The target is a bacterial aspartate ammonia-lyase.

Target sequence: MAAEELQGLSSILVGVSGEYFVAAELSRRGHVASITLRNTRGMDVIATNTDASVSVGIQVKTNRHSKKDWMLNDKCETYHSPNLFYVFVNLVGLTDRPCFHIVPSIVVAERITKSHRAWLASPKRDGGDRKNTSLRRFKDPDSEYLDRWDLLGLDGPQSNNPFKPKPLRGSA

Starting minibinder sequence: SEEEKKQKLIDEVVEALERVMEEYNVSPGTVKAILKQARAKAEALAAKAKNLAQFRRDLWRLVMDTLTLIILVGEAEARERARQ

Predicted starting complex, target first:
């Protein structure tokens, strides 16, 4: 049995684990969190504040390696709205608490569009031409978005949150 | 041309994995071995998949698993270079 096969099975559970960690952390912080059913497009967790005035969709991406570097596909460049967020989860060790990076979907879209364009324009190590690909990478090496749960806008008014999600619109 | 779309996805994955290995200074011999394995696994997934949607999901999983391997290998090679 190859280590890659065992690690592949582990990677499925790593993804599931990341979703449960995000839901648990949101719940611990006093928010309502639900993990969506499998095969639901593009949204792994839905989070609302307790009076249901704000609801956000969260896509969870989990890794367990030493880098603050997560793989996404090119849909991330167009998948954005004020109520859509990513939570990037890093699970380095089984005994350590997960690290969570909370990033608005527009920030992910803009950073990845810029970085992919720069990469396409750069020379290859061996001097050949770059070929376009559907794979994207989001990096947060300086932990700019570490523990930025405040960006979700679930704690009530925040005067310095430029990414504040739009409130749910109810019947009046 | 569902088979053409699957092959295009395989080619894109192989190119993206090469990018990551270049960034992490994985040795050329190791790059060749990993890409050969990844392509073989991706082609097996394409043959088994019932439709394009299933293939995309399976291929994405392969990419995530291979990325983890790439980073571990790159770190191991860096440690070996430091000992020499």
């Amino acid at each position: 049995m190859a280590a890659e096969e065992l690690q592949g099975l582990s990677s499925i559970l790593v993804g599931v684990s990341g979703e449960y960690f995000v839901a648990a952390e949101l719940s611990r912080r006093g928010h309502v969190a639900s993990i969506t059913l499998r095969n639901t497009r593009g949204m792994d967790v839905i989070a609302t504040n307790t009076d249901a005035s704000v609801s956000v969709g969260i896509q969870v991406k989990t890794n367990r390696h030493s880098k603050k570097d997560w793989m996404l596909n090119d849909k991330c460049e167009t998948y954005h709205s004020p109520n859509l967020f990513y939570v990037f989860v890093n699970l380095v060790g089984l005994t350590d608490r997960p690290c969570f990076h909370i990033v608005p979907s527009i920030v992910v879209a803009e950073r990845i569009t810029k970085s992919h364009r720069a990469w396409l324009a750069s020379p290859k190590r061996d001097g050949g031409d770059r070929k376009n690909t559907s794979l994207r990478r989001f990096k947060d090496p300086d932990s700019e978005y570490l523990d930025r749960w405040d960006l979700l806008g679930l704690d009530g008014p925040q005067s310095n949150n430029p990414f504040k999600p739009k409130p749910l619109r109810g019947s009046a | 041309s569902e088979e053409e779309k699957k092959q295009k996805l395989i080619d894109e994955v192989v190119e993206a994995l090469e990018r990551v290995m270049e960034e992490y200074n994985v040795s050329p011999g190791t790059v060749k071995a990993i890409l050969k394995q990844a392509r073989a696994k991706a082609e097996a997934l394409a043959a088994k998949a019932k439709n394009l949607a299933q293939f995309r999901r399976d291929l994405w999983r392969l990419v995530m698993d291979t990325l983890t391997l790439i980073i571990l290998v790159g770190e191991a090679e860096a440690r070996e270079r430091a000992r020499q």

All structures and all effects of sequence changes described here are computed predictions, not measurements.

## Round 1: Position 19

Binder Arg19, on helix 1, is changed to Ile. The arginine rests against target Trp119 and sits near the like charge of target Arg137.

The variant underperforms the starting design in silico and is dropped. It cannot be placed reliably on the target, so there are no new contacts to read. A stiff, β-branched hydrophobe may simply fit this spot badly.

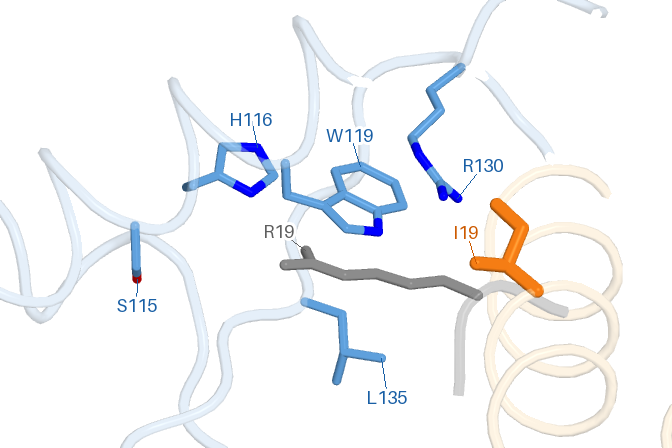
Arg19 to Ile near target Trp119 and Arg130, with the old side chain gray, the new one orange and target residues blue. Each close-up shows one of several predicted models, with close polar atoms joined by dashes; the text follows the consensus of the predictions, so the two can differ.

## Round 2: Positions 67, 69 and 71

Binder helix 3 takes Leu67 to Lys, Leu69 to Lys and Ile71 to Arg. Leu67 touches target Met71, Ile71 touches target His65, and Leu69 has no consistent partner.

The predicted effect is negative, and the starting design remains the running best. Again no dependable binding mode emerges. Replacing hydrophobes with positive charges near target Arg64 and Lys67 could cost packing and add repulsion, but no single substitution can be blamed.

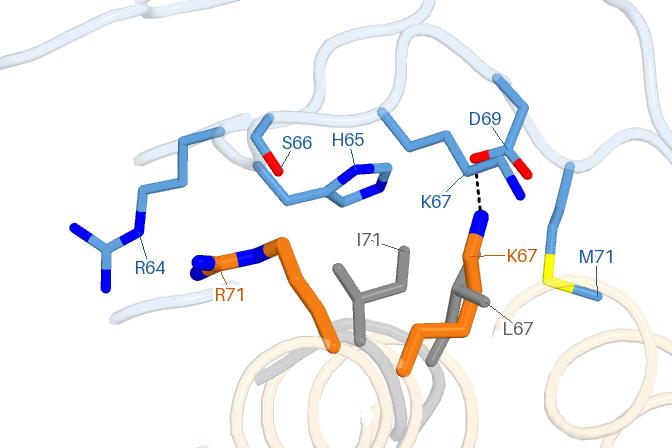
Ile71 to Arg and Leu67 to Lys, with target Arg64, His65, Lys67 and Met71.

## Round 3: Position 69

Binder Leu69 to Ile alters a helix 3 residue with no lasting target contact.

The predicted effect is neutral, so Leu stays. Isoleucine does not engage the target either, which probably explains the indifference.

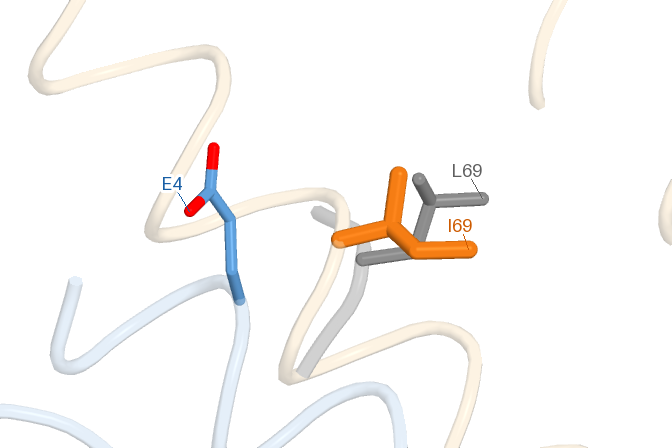
Leu69 to Ile, with target Glu4.

## Round 4: Position 16

On helix 1, binder Ala16 to Phe enlarges a side chain lying against target Thr133 and Leu135.

This substitution is predicted to stabilize the complex greatly, and the variant becomes the running best. The ring keeps both contacts and also reaches target Met71, Arg136 and Arg137. Nearby, binder Glu15 gains contact with target Trp119 and a hydrogen bond to the backbone of target Lys131. Alanine likely leaves a hollow over the target's strands that a larger hydrophobe can fill.

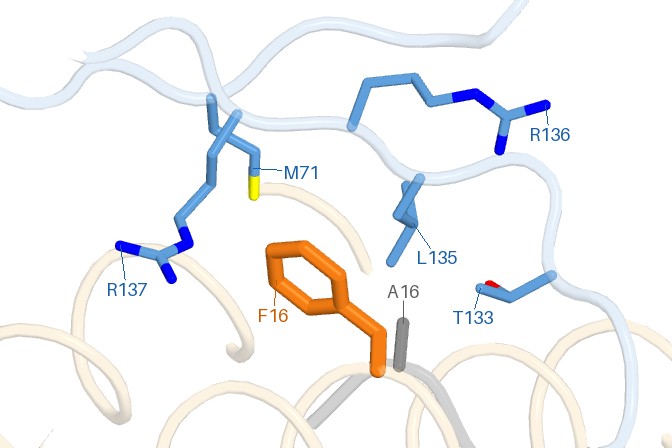
Ala16 to Phe among target Met71, Thr133, Leu135, Arg136 and Arg137.

## Round 5: Position 23

Binder Glu23 to Asp shortens a helix 1 side chain that forms salt bridges with target Arg137 and Lys139.

In silico the variant is level with the running best, and it is not kept. Aspartate makes both bridges, suggesting that charge matters more than reach here.

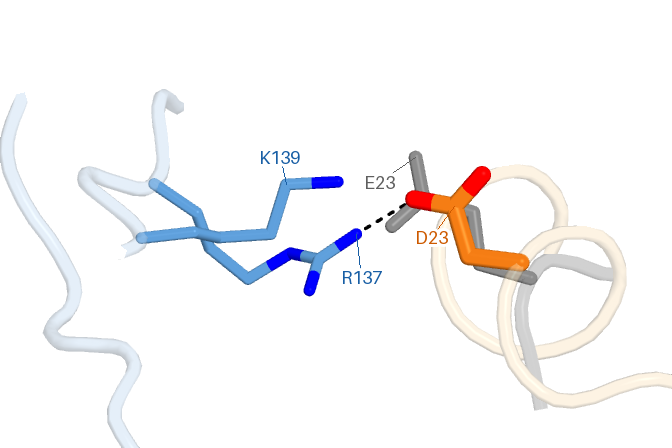
Glu23 to Asp beside target Arg137 and Lys139.

## Round 6: Positions 21, 23 and 31

Glu23 to Asp returns in the binder, together with Met21 to Ala on helix 1 and Val31 to Thr on helix 2. Met21 and Val31 only graze target Arg125, while Glu23 pairs with target Arg137 and Lys139.

The combination outperforms the running best in silico, and all three substitutions carry forward. Thr31 hydrogen-bonds to target Arg125, Ala21 has no regular contact, and Asp23 retains the salt bridges. Since Asp23 alone is neutral, the gain probably involves the other two. A hydroxyl suits arginine's polar tip better than a methyl does, though its contribution cannot be separated from that of Ala21.

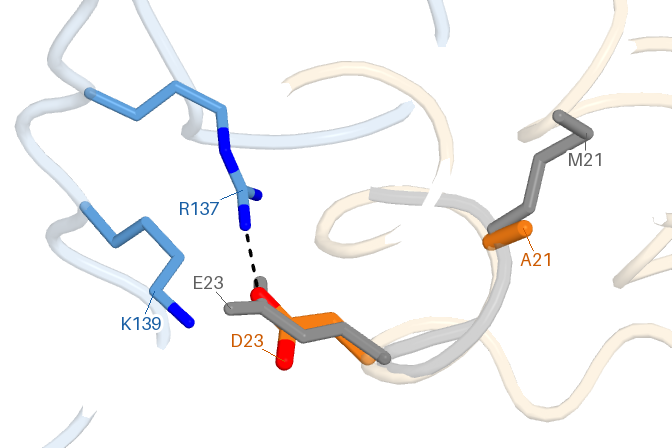
Glu23 to Asp and Met21 to Ala, with target Arg137 and Lys139.

## Round 7: Position 65

Binder Asp65, on helix 3, is changed to Tyr. In the running best the aspartate just brushes target Gln7.

Predicted stability is essentially unchanged, and Asp is retained. Tyrosine makes the same glancing contact, so its ring apparently finds little to bury against.

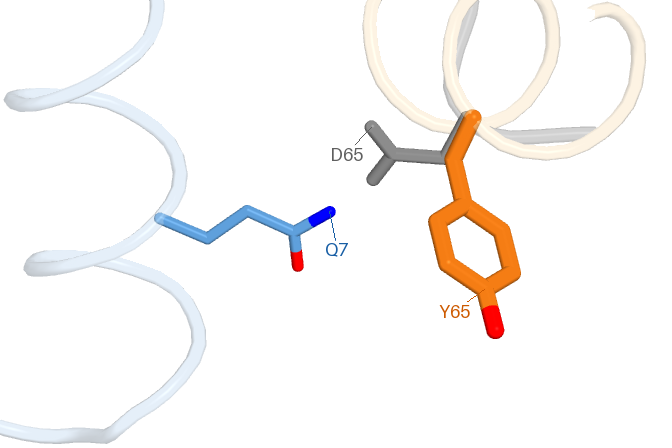
Asp65 to Tyr near target Gln7.

## Round 8: Positions 22, 65 and 67

The binder receives Glu22 to Ile, Asp65 to Leu and Leu67 to Phe. Glu22, on helix 1, lies along target Arg125 and forms a salt bridge with target Arg130. Asp65 skims target Gln7, and Leu67 contacts target His65 and Met71.

Together they are predicted to destabilize the complex severely, and none is kept. Ile22 still touches target Arg125 but cannot make the salt bridge. Leu65 meets target Gln7 and Gly8, and Phe67 meets target Asp69 and Met71. Binder Glu12 and Glu15 also lose their hydrogen bonds to target Ser134 and Lys131, respectively. A loosened polar grip on this target loop is a plausible cause, although the substitutions are not tested separately.

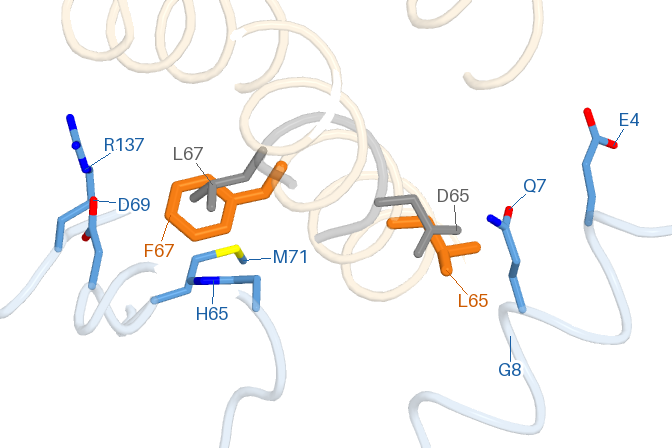
Leu67 to Phe and Asp65 to Leu, with target Gln7, Gly8, His65, Asp69 and Met71.

## Round 9: Position 12

Binder Glu12 to Asn removes a charge from helix 1. The glutamate sits against target Thr133, bonds to it through the binder backbone, and hydrogen-bonds to the side chain and backbone of target Ser134.

The variant neither outperforms nor underperforms in silico, so Glu remains. Asparagine preserves those hydrogen bonds and adds one to target Thr133. The position seems to call for hydrogen bonding more than for charge.

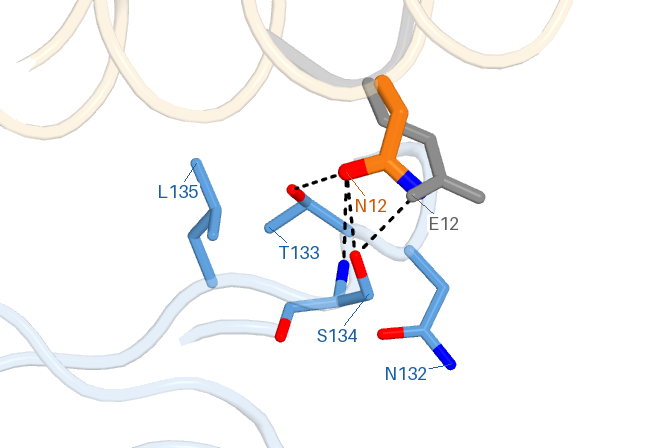
Glu12 to Asn beside target Thr133 and Ser134.

## Round 10: Position 60

Binder Trp60 to Phe shrinks a helix 3 aromatic that covers target Met71, Leu72 and Leu135.

No appreciable effect is predicted, and Trp stays. Phenylalanine holds on to target Met71 alone, which suggests that the wider reach of the indole adds little.

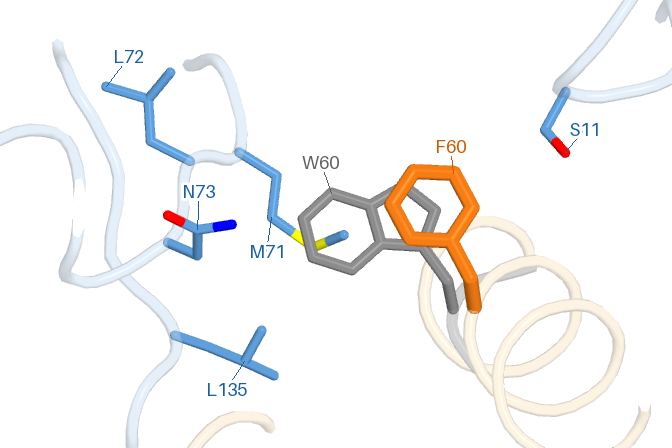
Trp60 to Phe, with target Met71, Leu72 and Leu135.

## Round 11: Positions 19, 63 and 67

This round combines binder Arg19 to Gly, Val63 to Ala and Leu67 to Met. Arg19 leans on target Trp119, close to target Arg137. On helix 3, Val63 touches target Met71, and Leu67 touches target His65 and Met71.

The predicted effect is positive, making this variant the running best. Gly19 has only faint contact with target Trp119, Arg130 and Arg137. Ala63 still meets target Met71, and Met67 lies against target Asp69. Binder Val13, Pro28 and Trp60 pick up contacts with target Leu135, Arg125 and Asn73, respectively.

Less bulk and less charge repulsion may let the helices settle more closely. Isoleucine also removes the charge at position 19 in round 1, so charge alone is an unlikely explanation, and the credit belongs to the set.

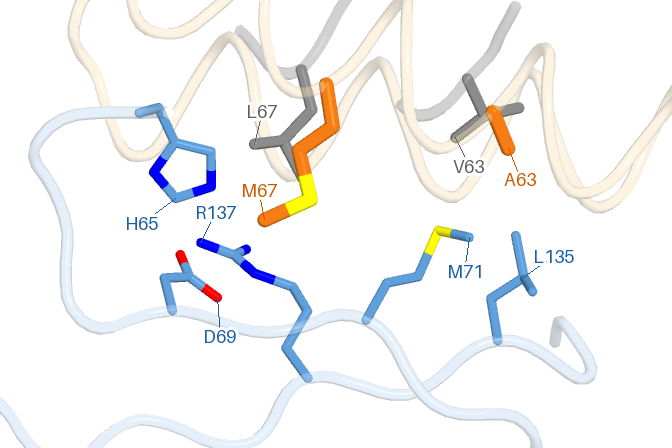
Leu67 to Met and Val63 to Ala, with target His65, Asp69 and Met71.

## Round 12: Positions 12, 18 and 65

The binder substitutions are Glu12 to Leu, Glu18 to Pro and Asp65 to Leu. Glu12 engages target Thr133 and Ser134. Glu18 forms a salt bridge with target Lys124, near target Asp126, and Asp65 lightly touches target Ser11 and Arg64.

This variant underperforms in silico and is set aside. Leu12 keeps its contacts with target Thr133 but loses the hydrogen bonds to target Ser134. Pro18 has no persistent partner, and Leu65 rests on target Ser11. The lost polar contacts may be responsible, and proline, lacking an amide hydrogen, could also distort helix 1.

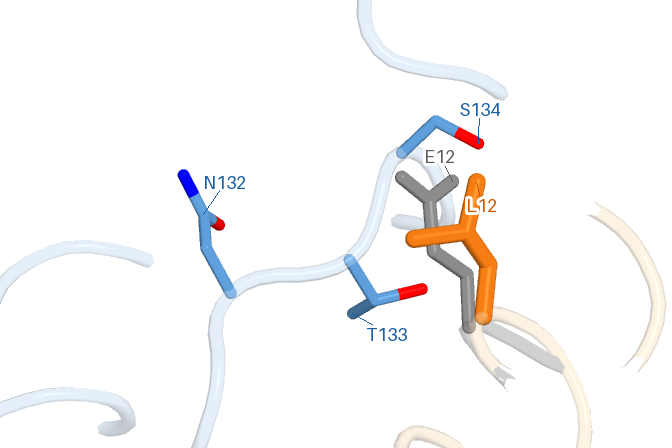
Glu12 to Leu beside target Asn132, Thr133 and Ser134.

## Round 13: Positions 16, 64 and 73

Binder Phe16 to Ile comes with Met64 to Glu and Val73 to Ile, both on helix 3. Phe16 contacts target Met71, Thr133, Leu135 and Arg137. Met64 also touches target Met71, while Val73 has no regular contact.

The net predicted effect is negligible, and the running best stands. Ile16 gives up target Met71 for target Trp119 and keeps its other partners. Glu64 and Ile73 make no sustained contact, but binder Met67 now reaches target Met71. A sizeable aliphatic residue can apparently stand in for the ring at position 16, at least in this combination.

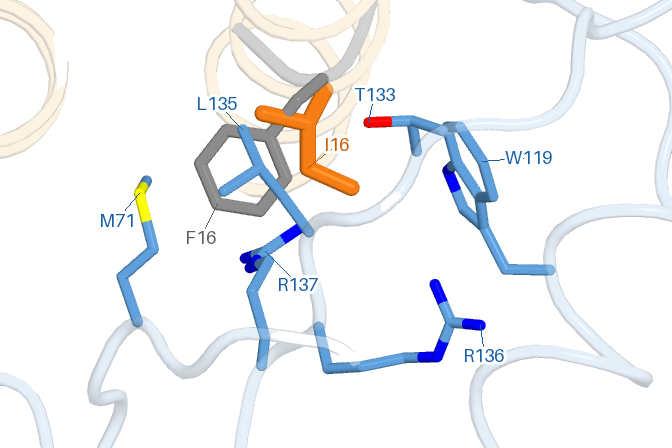
Phe16 to Ile among target Met71, Trp119, Thr133, Leu135 and Arg137.

## Round 14: Positions 64, 67 and 75

Binder helix 3 takes Met64 to Asp, Met67 to Phe and Glu75 to Asp. Met64 touches target Met71, Met67 touches target Asp69, and Glu75 hydrogen-bonds to target Ser66.

The complex is predicted to be about as stable as before, so these are not adopted. All three contacts survive, while Phe67 adds target Met71 and Asp75 adds a salt bridge to target Lys67. The contacts do not explain why these additions bring no gain. Phe67 is tolerated here, making it a less likely sole cause of the loss in round 8.

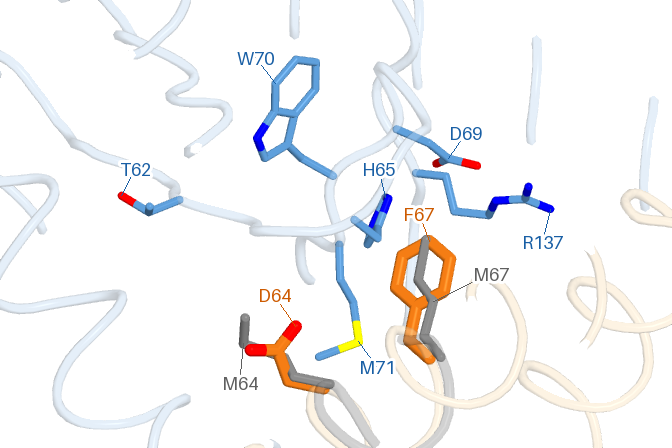
Met67 to Phe and Met64 to Asp, with target Asp69 and Met71.

## Round 15: Positions 60, 64 and 71

Binder Trp60 to Phe and Met64 to Asp are joined by Ile71 to Val. Trp60 spans target Met71, Leu72, Asn73 and Leu135. Met64 touches target Met71, and Ile71 lies against target His65 and Lys67.

The variant roughly matches the running best in silico and is not carried forward. Phe60 retains only target Leu135, while Asp64 and Val71 keep their predecessors' partners. This face of helix 3 seems to tolerate smaller side chains.

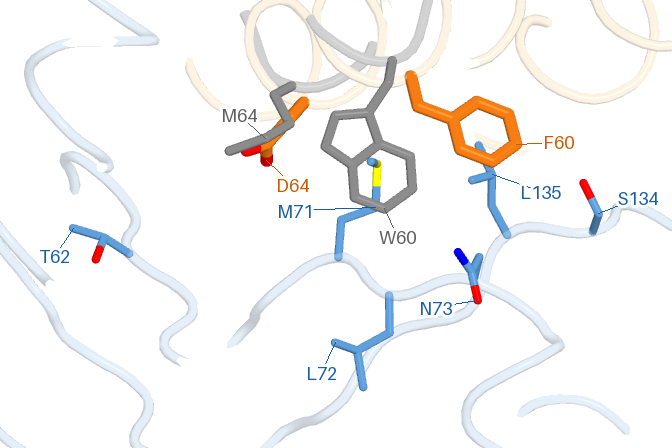
Trp60 to Phe and Met64 to Asp, with target Met71, Leu72, Asn73 and Leu135.

## The best design and what the target favors

The round 11 variant is best overall and far outperforms the start in silico. It carries Ala16 to Phe, Arg19 to Gly, Met21 to Ala, Glu23 to Asp, Val31 to Thr, Val63 to Ala and Leu67 to Met.

Its sequence: SEEEKKQKLIDEVVEFLEGVAEDYNVSPGTTKAILKQARAKAEALAAKAKNLAQFRRDLWRLAMDTMTLIILVGEAEARERARQ

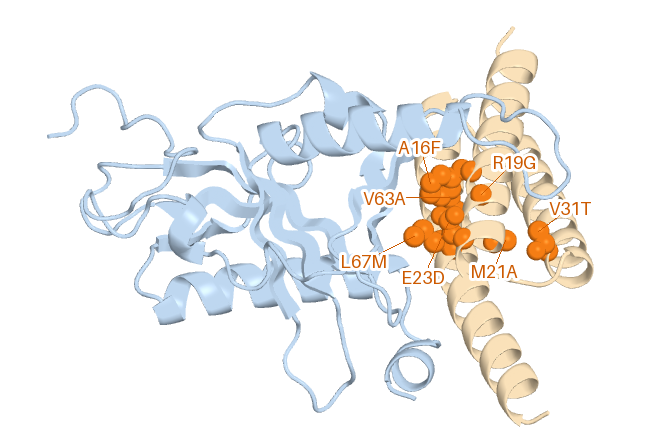
The whole final complex, with the target pale blue, the binder pale orange and side chains that differ from the start as orange spheres.

The predictions most clearly favor a large hydrophobe at binder position 16, against target Thr133, Leu135 and Arg137. Phe gives the only gain traceable to one substitution, and Ile appears acceptable.

Around this anchor, they favor polar partners for a largely basic surface. Binder Glu15 and Glu18 pair with target Lys124, binder Glu22 with target Arg130, and either Glu or Asp at binder position 23 with target Arg137 and Lys139. Binder position 12 suits Glu or Asn, which hydrogen-bond to target Ser134. Thr at binder position 31, facing target Arg125, and small residues at 19, 21 and 63 are favored, though only as parts of combinations.

Helix 3 covers the region around target His65, Asp69 and Met71 and is more permissive. The predictions accept Trp or Phe at binder position 60, Met or an acid at 64, and hydrophobes at 67 and 71. They disfavor Ile at 19, along with combinations that put positive charges at 67, 69 and 71, or that replace helix 1 glutamates with hydrophobes or proline. Both combinations of the latter kind also carry Leu at binder position 65, so its share in those losses remains unknown.